The target is profilin, a small eukaryotic actin-binding protein. The site lies where its tryptophan-bearing N-terminal segment meets its C-terminal helix, and the binder is a 70-residue minibinder of two helices joined by a loop. All structures and binding effects described here are computed, and none is measured.

Target sequence: MSWDGWLPFMQSDGTNTCSHECGIFDTQGNPWAKTANCNATAANFADLNKLFNSGMECGVTSMTINNKKYFIIRADKEDKTVEGKCGPGGFCAAKGETFAVIGFYNDASVQPGNNKKQVEKCRGELCKALGQ

Starting binder: NLEELRQEIAFLRFMIGVAKDMYSDALRTGKDPPGGIKAIEQMLVNLTKRLAETERAYEEEERRERERNQ

This is the structural model for those sequences.
């Protein structure tokens, strides 16, 4: 068993599917655990870190992850969350002190609010566990 | 409420199991896990403490519910 044991909590809230792909990464984009198609890169994390630190003012308006272009629709520097959209799909990323979590949904079967809630919950539980 | 506490206890017990497995695997293989062995140690300490606190809160709320229903 590994950090993979944390991934189910981003994938579902017990009732709703919340992410189709997800992962837990260090702050440089090295995975602690991820699903097979959660292939965020170090370059993606460079942009995410700008968004986490400065919000939308940093000038990052889109990111290409898994060969899909996501438009950044929200970056909250107080909550350390970033949200992106690609057609009916999207993602939410949330940052702790030593890690970030990211969850992707591929289509309208996932409500964006459920994705965000579960990603934030995973970040919150990891922070509690790690004393952050 | 008792249901929220019960769900939290179940979550904490599951995650402690995950952390114990990660720790045991790291010791057996000699390989440092992602995030580092120290993070796993901290997770075990924090989750175990939180479980004990939550179990005490459950017992106290259960007692209050019994008293209220008499």
């Amino acid at each position: 068993m590994s950090w993979d044991g944390w991934l189910p909590f981003m994938q579902s809230d017990g009732t709703n599917t919340c992410s189709h792909e997800c992962g837990i990464f260090d702050t440089q984009g090295n995975p602690w655990a991820k699903t097979a198609n959660c292939n965020a890169t170090a370059a993606n994390f460079a942009d995410l870190n700008k968004l986490f630190n400065s919000g939308m003012e940093c000038g990052v308006t889109s990111m290409t992850i898994n060969n899909k272009k996501y438009f950044i629709i929200r970056a909250d520097k107080e909550d350390k969350t970033v949200e992106g959209k690609c057609g009916p799909g999207g993602f939410c990323a949330a940052k702790g002190e030593t890690f970030a979590v990211i969850g992707f949904y591929n289509d309208a079967s996932v409500q964006p609010g459920n994705n965000k809630k579960q990603v934030e919950k995973c970040r919150g539980e990891l922070c509690k566990a790690l004393g952050q | 409420n008792l249901e929220e506490l019960r769900q939290e206890i179940a979550f904490l017990r599951f995650m402690i199991g995950v952390a114990k497995d990660m720790y045991s695997d790291a010791l057996r293989t000699g390989k440092d896990p992602p995030g580092g062995i120290k993070a796993i140690e901290q997770m075990l300490v924090n989750l175990t403490k939180r479980l004990a606190e939550t179990e005490r809160a459950y017992e106290e709320e259960e007692r209050r519910e019994r008293e209220r229903n008499q």

At the start, binder residues M22, P34, I40 and M43 surround target W3, while binder F11, M15 and M43 lie against target W6. The binder's second helix also runs past target A129.

## Mutant 1: G35T

G35T gives far lower predicted affinity than the starting design. Binder G35, near the beginning of the second helix, only grazes target W3 and W32, and with threonine there the binder cannot be placed reliably. A branched side chain may not fit this turn as it currently sits.

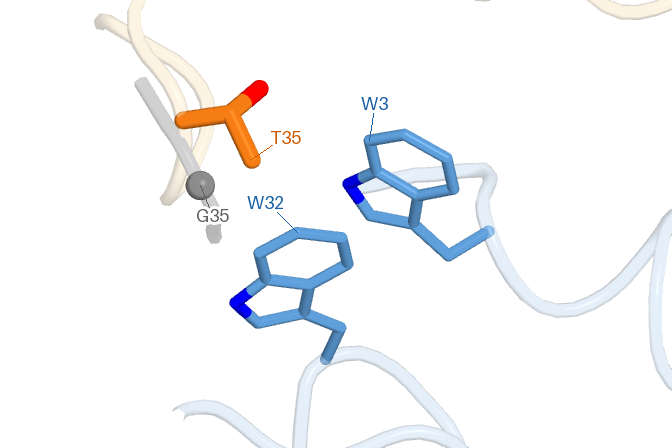
G35T beside target W3 and W32, with the old side chain in gray, the new one in orange and target residues in blue. These views use one predicted model apiece and draw its polar contacts as dashes; a bond that most other predictions lack is treated as absent in the text.

## Mutant 2: K31E

Predicted affinity is about the same with K31E. The substitution reverses a charge in the binder's loop, but neither lysine nor glutamate keeps steady contact with profilin. The starting design remains the running best.

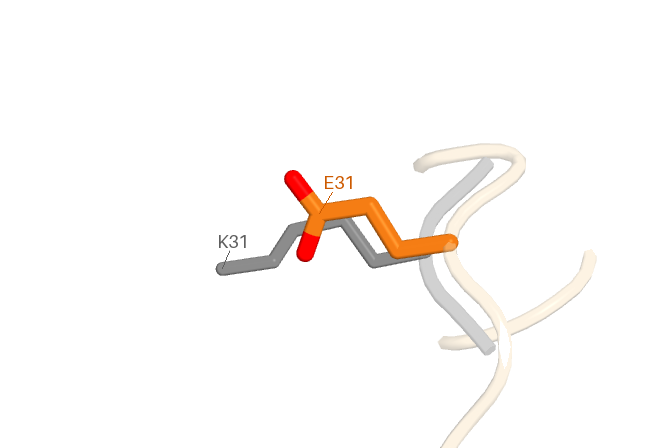
K31E, with no target residue near enough to be drawn.

## Mutant 3: M22T

M22T, in the first helix, lowers predicted affinity. Methionine rests against target S2 and W3, whereas threonine hydrogen-bonds to the S2 backbone and no longer reaches W3. Binder P34 also loses its packing against W3, so the new polar contact probably fails to repay the loss of nonpolar cover on the indole ring.

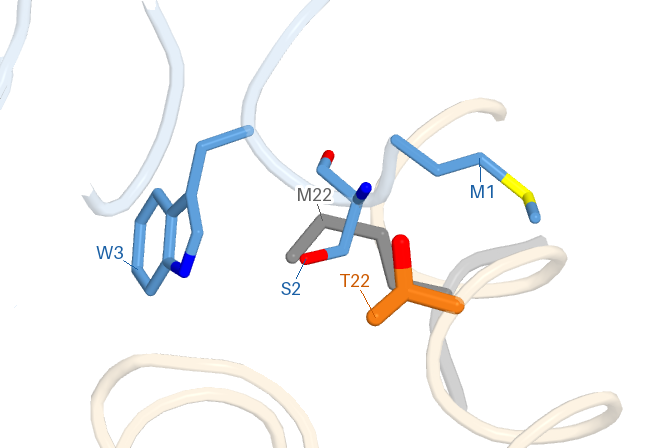
M22T with target M1, S2 and W3.

## Mutant 4: M15R

With M15R, predicted affinity is lower. Arginine keeps this first-helix position against target W6 and adds a hydrogen bond to the backbone of target G5, but binder F11 and P34 lose packing against target E125 and W3, respectively. Accommodating the long, charged side chain may disturb the wider interface.

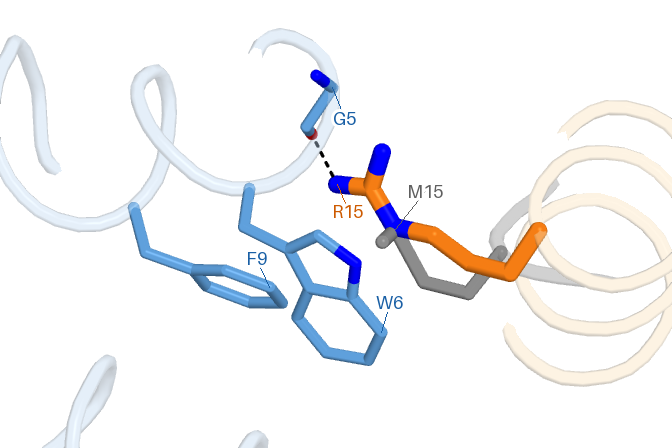
M15R with target G5, W6 and F9.

## Mutant 5: N46I

N46I lowers predicted affinity sharply. The asparagine, in the second helix, touches target A129 and hydrogen-bonds to its backbone. Isoleucine has no polar side-chain group for such a bond, which may be one reason this mutant has no dependable modelled complex.

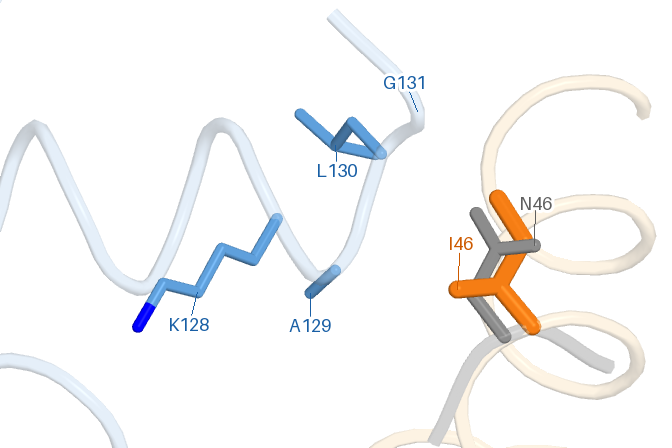
N46I with target K128, A129, L130 and G131.

## Mutant 6: P34S

Predicted affinity is far lower for P34S. The proline opens the second helix, lying against target W3 and W32 and hydrogen-bonding to W3 through its backbone. With serine the binder's placement is uncertain, plausibly because the ring supplies both rigidity and a nonpolar face.

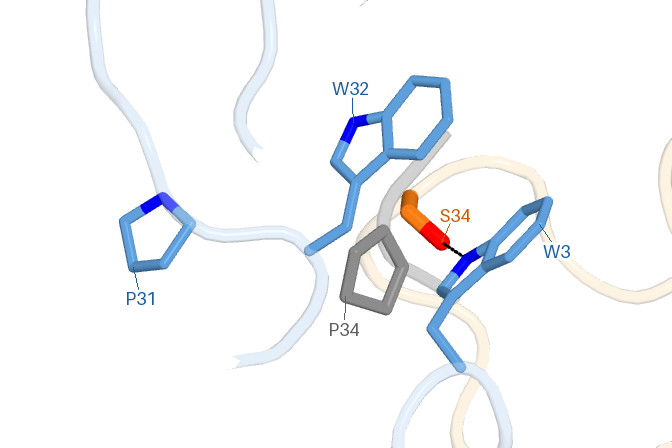
P34S with target W3, P31 and W32.

## Mutant 7: G36A

G36A gives higher predicted affinity and becomes the running best. Glycine at this second-helix position has no steady contact, while alanine sits against target W32 and makes a backbone hydrogen bond to target W3. The binder shifts, so that its D32 hydrogen-bonds to target S2 and its F11 leaves target W6, F9 and E125. The added methyl group may both steady the helix and fill space beside the tryptophan.

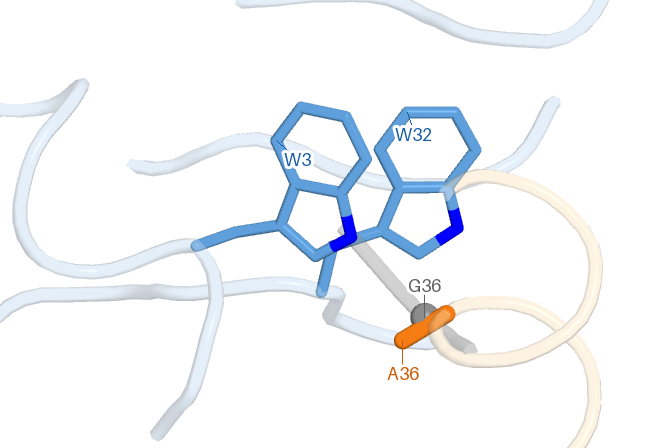
G36A with target W3 and W32, the old binder laid onto the new pose.

## Mutant 8: G35P

Added to the G36A design, G35P makes predicted affinity much lower. The glycine only brushes target W32, yet proline leaves no reliable binding arrangement. That slight contact explains little, and proline's restricted backbone is a possible cause.

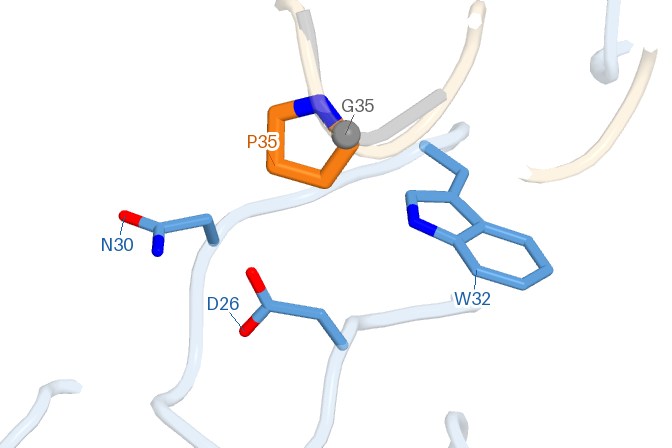
G35P laid onto the earlier design's pose, with target D26, N30 and W32.

## Mutant 9: A26R

A26R brings a large drop in predicted affinity. Binder A26, late in the first helix, hydrogen-bonds through its backbone to target S2, and the arginine mutant cannot be positioned with confidence. So close an approach may leave no room for a long side chain.

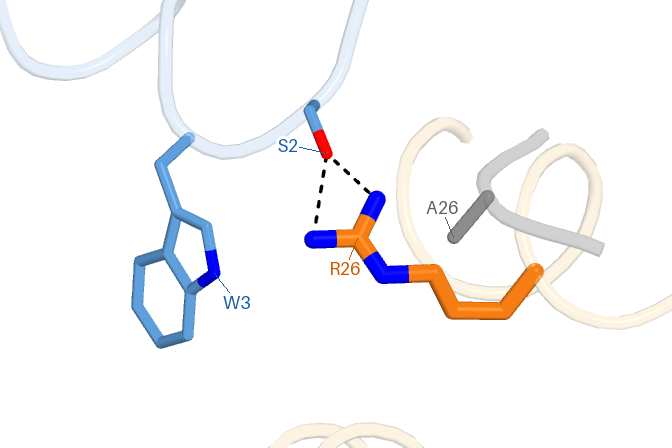
A26R with target S2 and W3.

## Mutant 10: A36L

Predicted affinity falls far below that of the running best with A36L. Alanine contacts target W32 and holds its backbone close to target W3, while leucine yields no trustworthy complex. Since alanine outperforms both glycine and leucine, the space seems to suit about one methyl group.

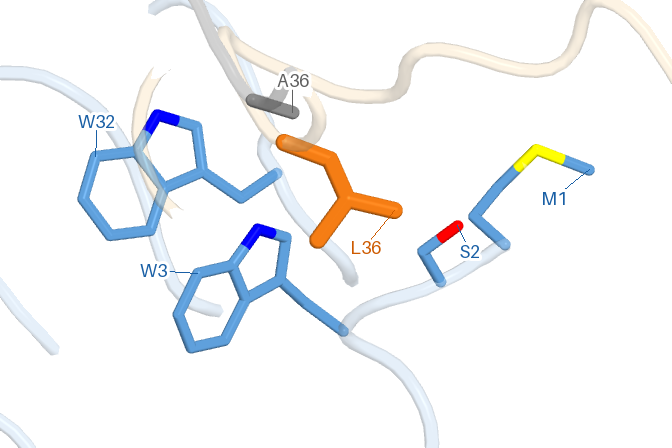
A36L laid onto the earlier design's pose, with target M1, S2, W3 and W32.

## Mutant 11: P33S

P33S has much lower predicted affinity. This loop proline is only in marginal contact with target P31, but with serine the binding mode is unresolved. The proline may matter mainly by holding the loop in shape.

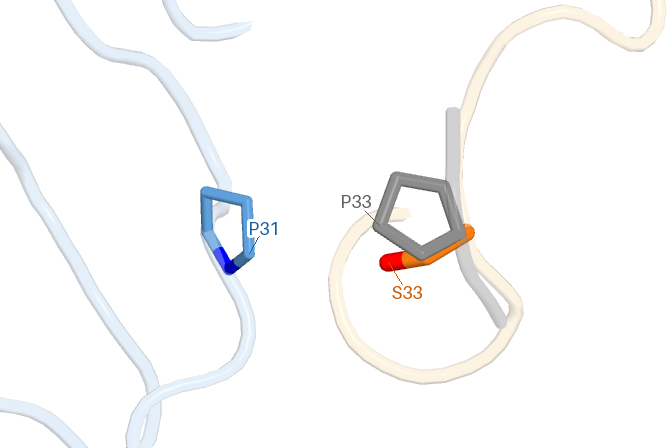
P33S laid onto the earlier design's pose, with target P31.

## Mutant 12: L47Y

L47Y lowers predicted affinity. On the second helix, tyrosine makes fuller contact with target A129 than leucine does. However, binder M15 loses target W6, and binder R50 loses its hydrogen bond to the backbone of target K128, suggesting that the larger ring pushes neighboring surfaces apart.

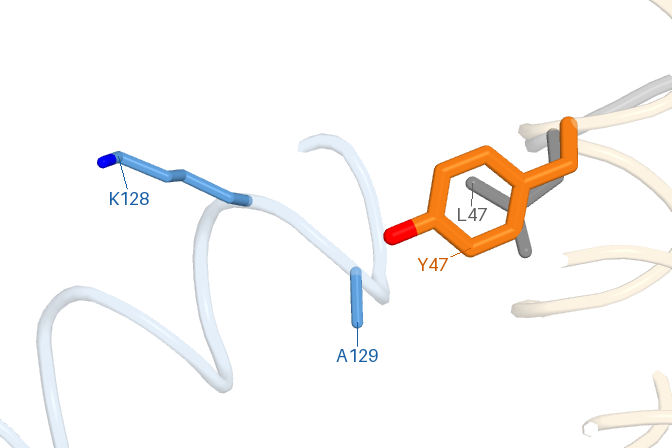
L47Y with target K128 and A129.

## Mutant 13: G35T

On the G36A design, G35T raises predicted affinity and is carried forward. Where glycine skims target W32, threonine hydrogen-bonds to target D26 and W32, as suits a hydroxyl that can both donate and accept. Binder M22 and D25 gain contacts with target M1, and binder P33 with target N30, while binder D32 releases target S2. The same substitution was strongly unfavorable in mutant 1, so its benefit depends on A36, probably through the shifted pose.

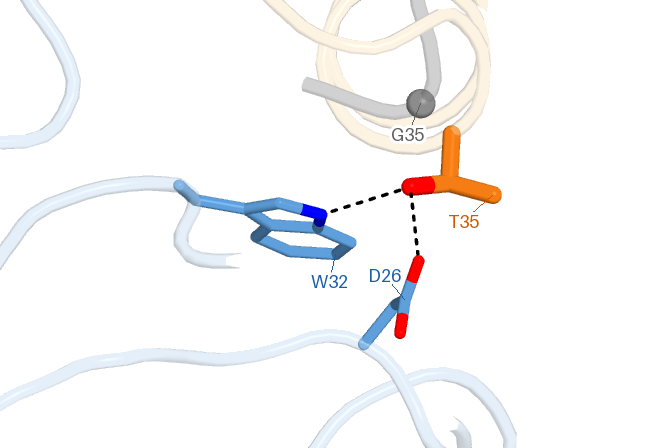
G35T with target D26 and W32.

## Mutant 14: N46L

N46L leaves predicted affinity essentially unchanged and is not kept. Asparagine now hydrogen-bonds to the backbone of target K128 and A129 and touches L130 and G131, of which leucine retains only L130. Binder D32 regains target S2, perhaps offsetting this and further losses at target M1 and K128. The contrast with N46I could reflect leucine's better fit in a helix or the altered interface.

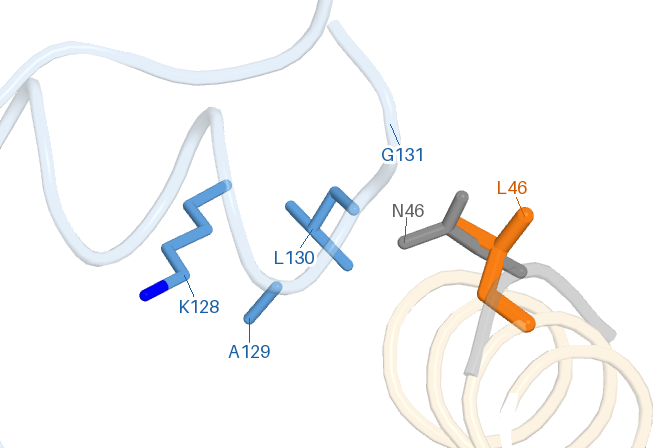
N46L with target K128, A129, L130 and G131.

## Mutant 15: K31E

With T35 and A36 present in the binder, K31E gives higher predicted affinity and joins the running best. Lysine has no steady contact, and glutamate only just reaches target M1. Binder D32 regains its hydrogen bonds to target S2, while binder M22 and D25 let go of M1. The gain, absent in mutant 2, may come from this rearrangement or from attraction to the target's positive amino terminus.

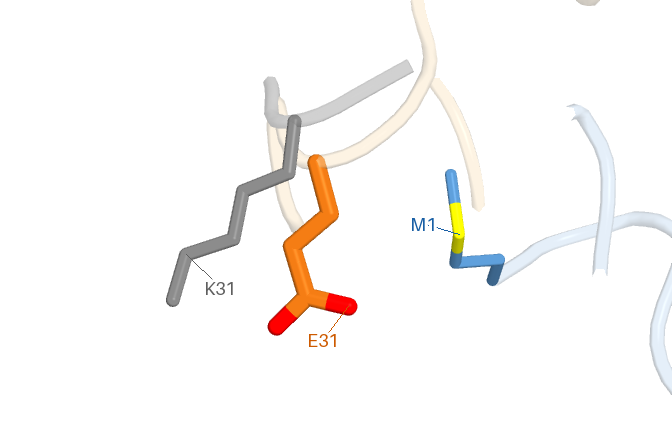
K31E with target M1.

## Mutant 16: T35G

Predicted affinity is far lower after T35G. Restoring glycine removes the hydroxyl that bonds to target D26 and W32, and the binder no longer has a well-defined placement. This supports an anchoring role for the threonine in the running best.

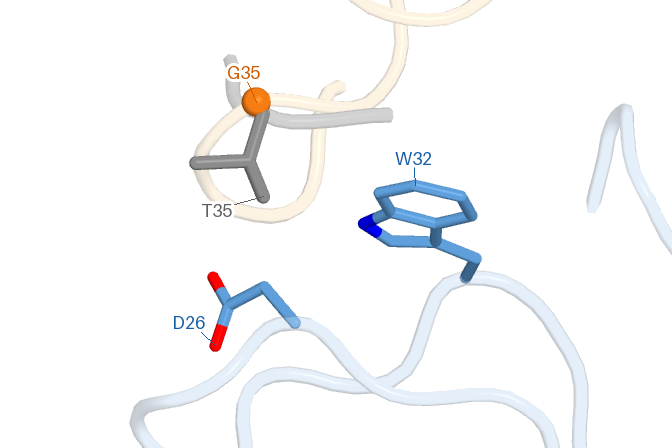
T35G laid onto the earlier design's pose, with target D26 and W32.

## Mutant 17: P33Q

P33Q greatly lowers predicted affinity. The proline now lies against target N30 and P31, and glutamine gives no convincing complex. As with serine, a more flexible polar residue probably cannot maintain the loop's shape.

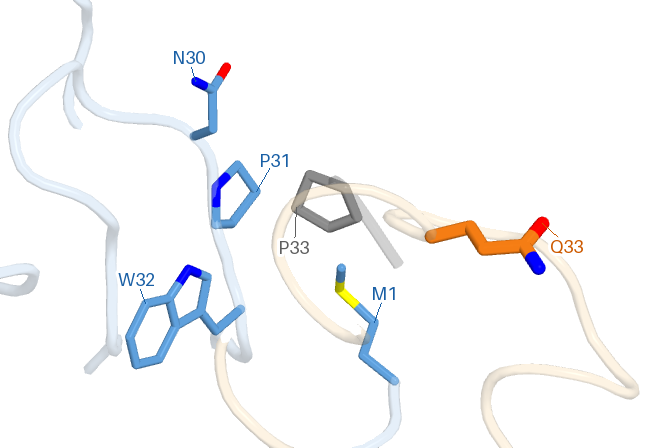
P33Q laid onto the earlier design's pose, with target M1, N30, P31 and W32.

## Mutant 18: D32V

With D32V, predicted affinity is much lower. The loop aspartate hydrogen-bonds to both the side chain and the backbone of target S2, whereas valine merely grazes target W32. Binder Q42 also loses packing against target L130. New nonpolar contacts from the first helix to target M1 and W6 apparently do not compensate.

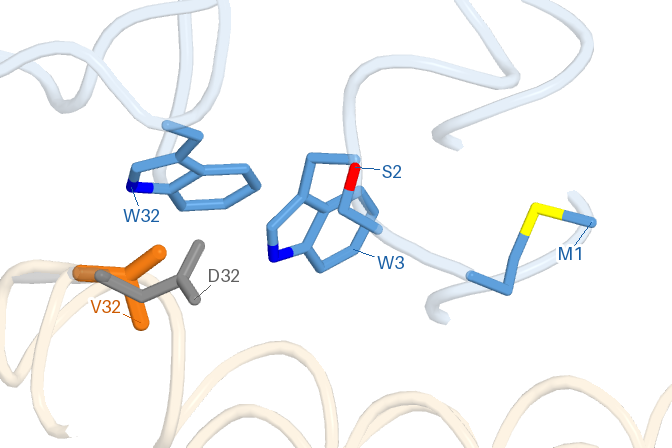
D32V with target M1, S2, W3 and W32.

## The final design and the target's preferences

The best design overall is mutant 15, which carries K31E, G35T and G36A. Its predicted affinity is far higher than that of the starting design, and its interface is modelled with confidence.

Final binder: NLEELRQEIAFLRFMIGVAKDMYSDALRTGEDPPTAIKAIEQMLVNLTKRLAETERAYEEEERRERERNQ

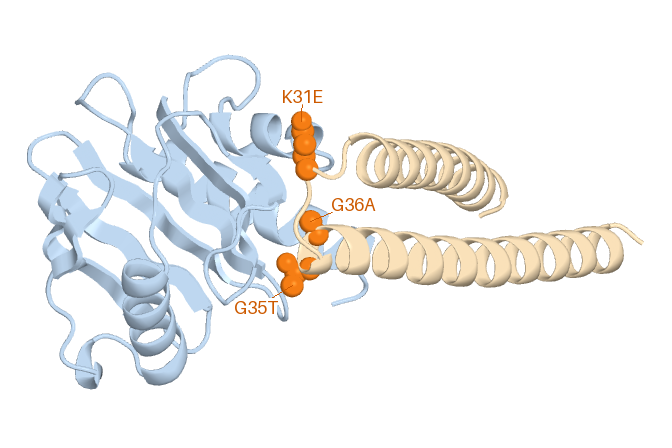
The whole final complex, with the target in pale blue, the binder in pale orange and side chains that differ from the start as orange spheres.

The predictions favor a binder whose loop and adjoining helical turn fit closely against target S2, W3, D26 and W32. On the binder, this means a hydrogen-bonding aspartate at 32, prolines at 33 and 34 (the latter tested only in the starting design) and a small alanine at 36. Threonine at 35 helps once that alanine is present, and glutamate at 31 helps once both are.

Around this region, the modelled interface covers target W3 and W6 with the nonpolar binder residues M15, M22, A39, I40 and M43. Binder Q42, N46 and R50 hydrogen-bond to the backbone at the end of the target's C-terminal helix, although leucine is tolerated at 46.

The predictions disfavor replacing the binder's prolines, adding bulk at 26, 36 or 47, and exchanging M15 for arginine or M22 for threonine. They also argue against valine at 32, proline or a return to glycine at 35, and, at least in the starting pose, isoleucine at 46.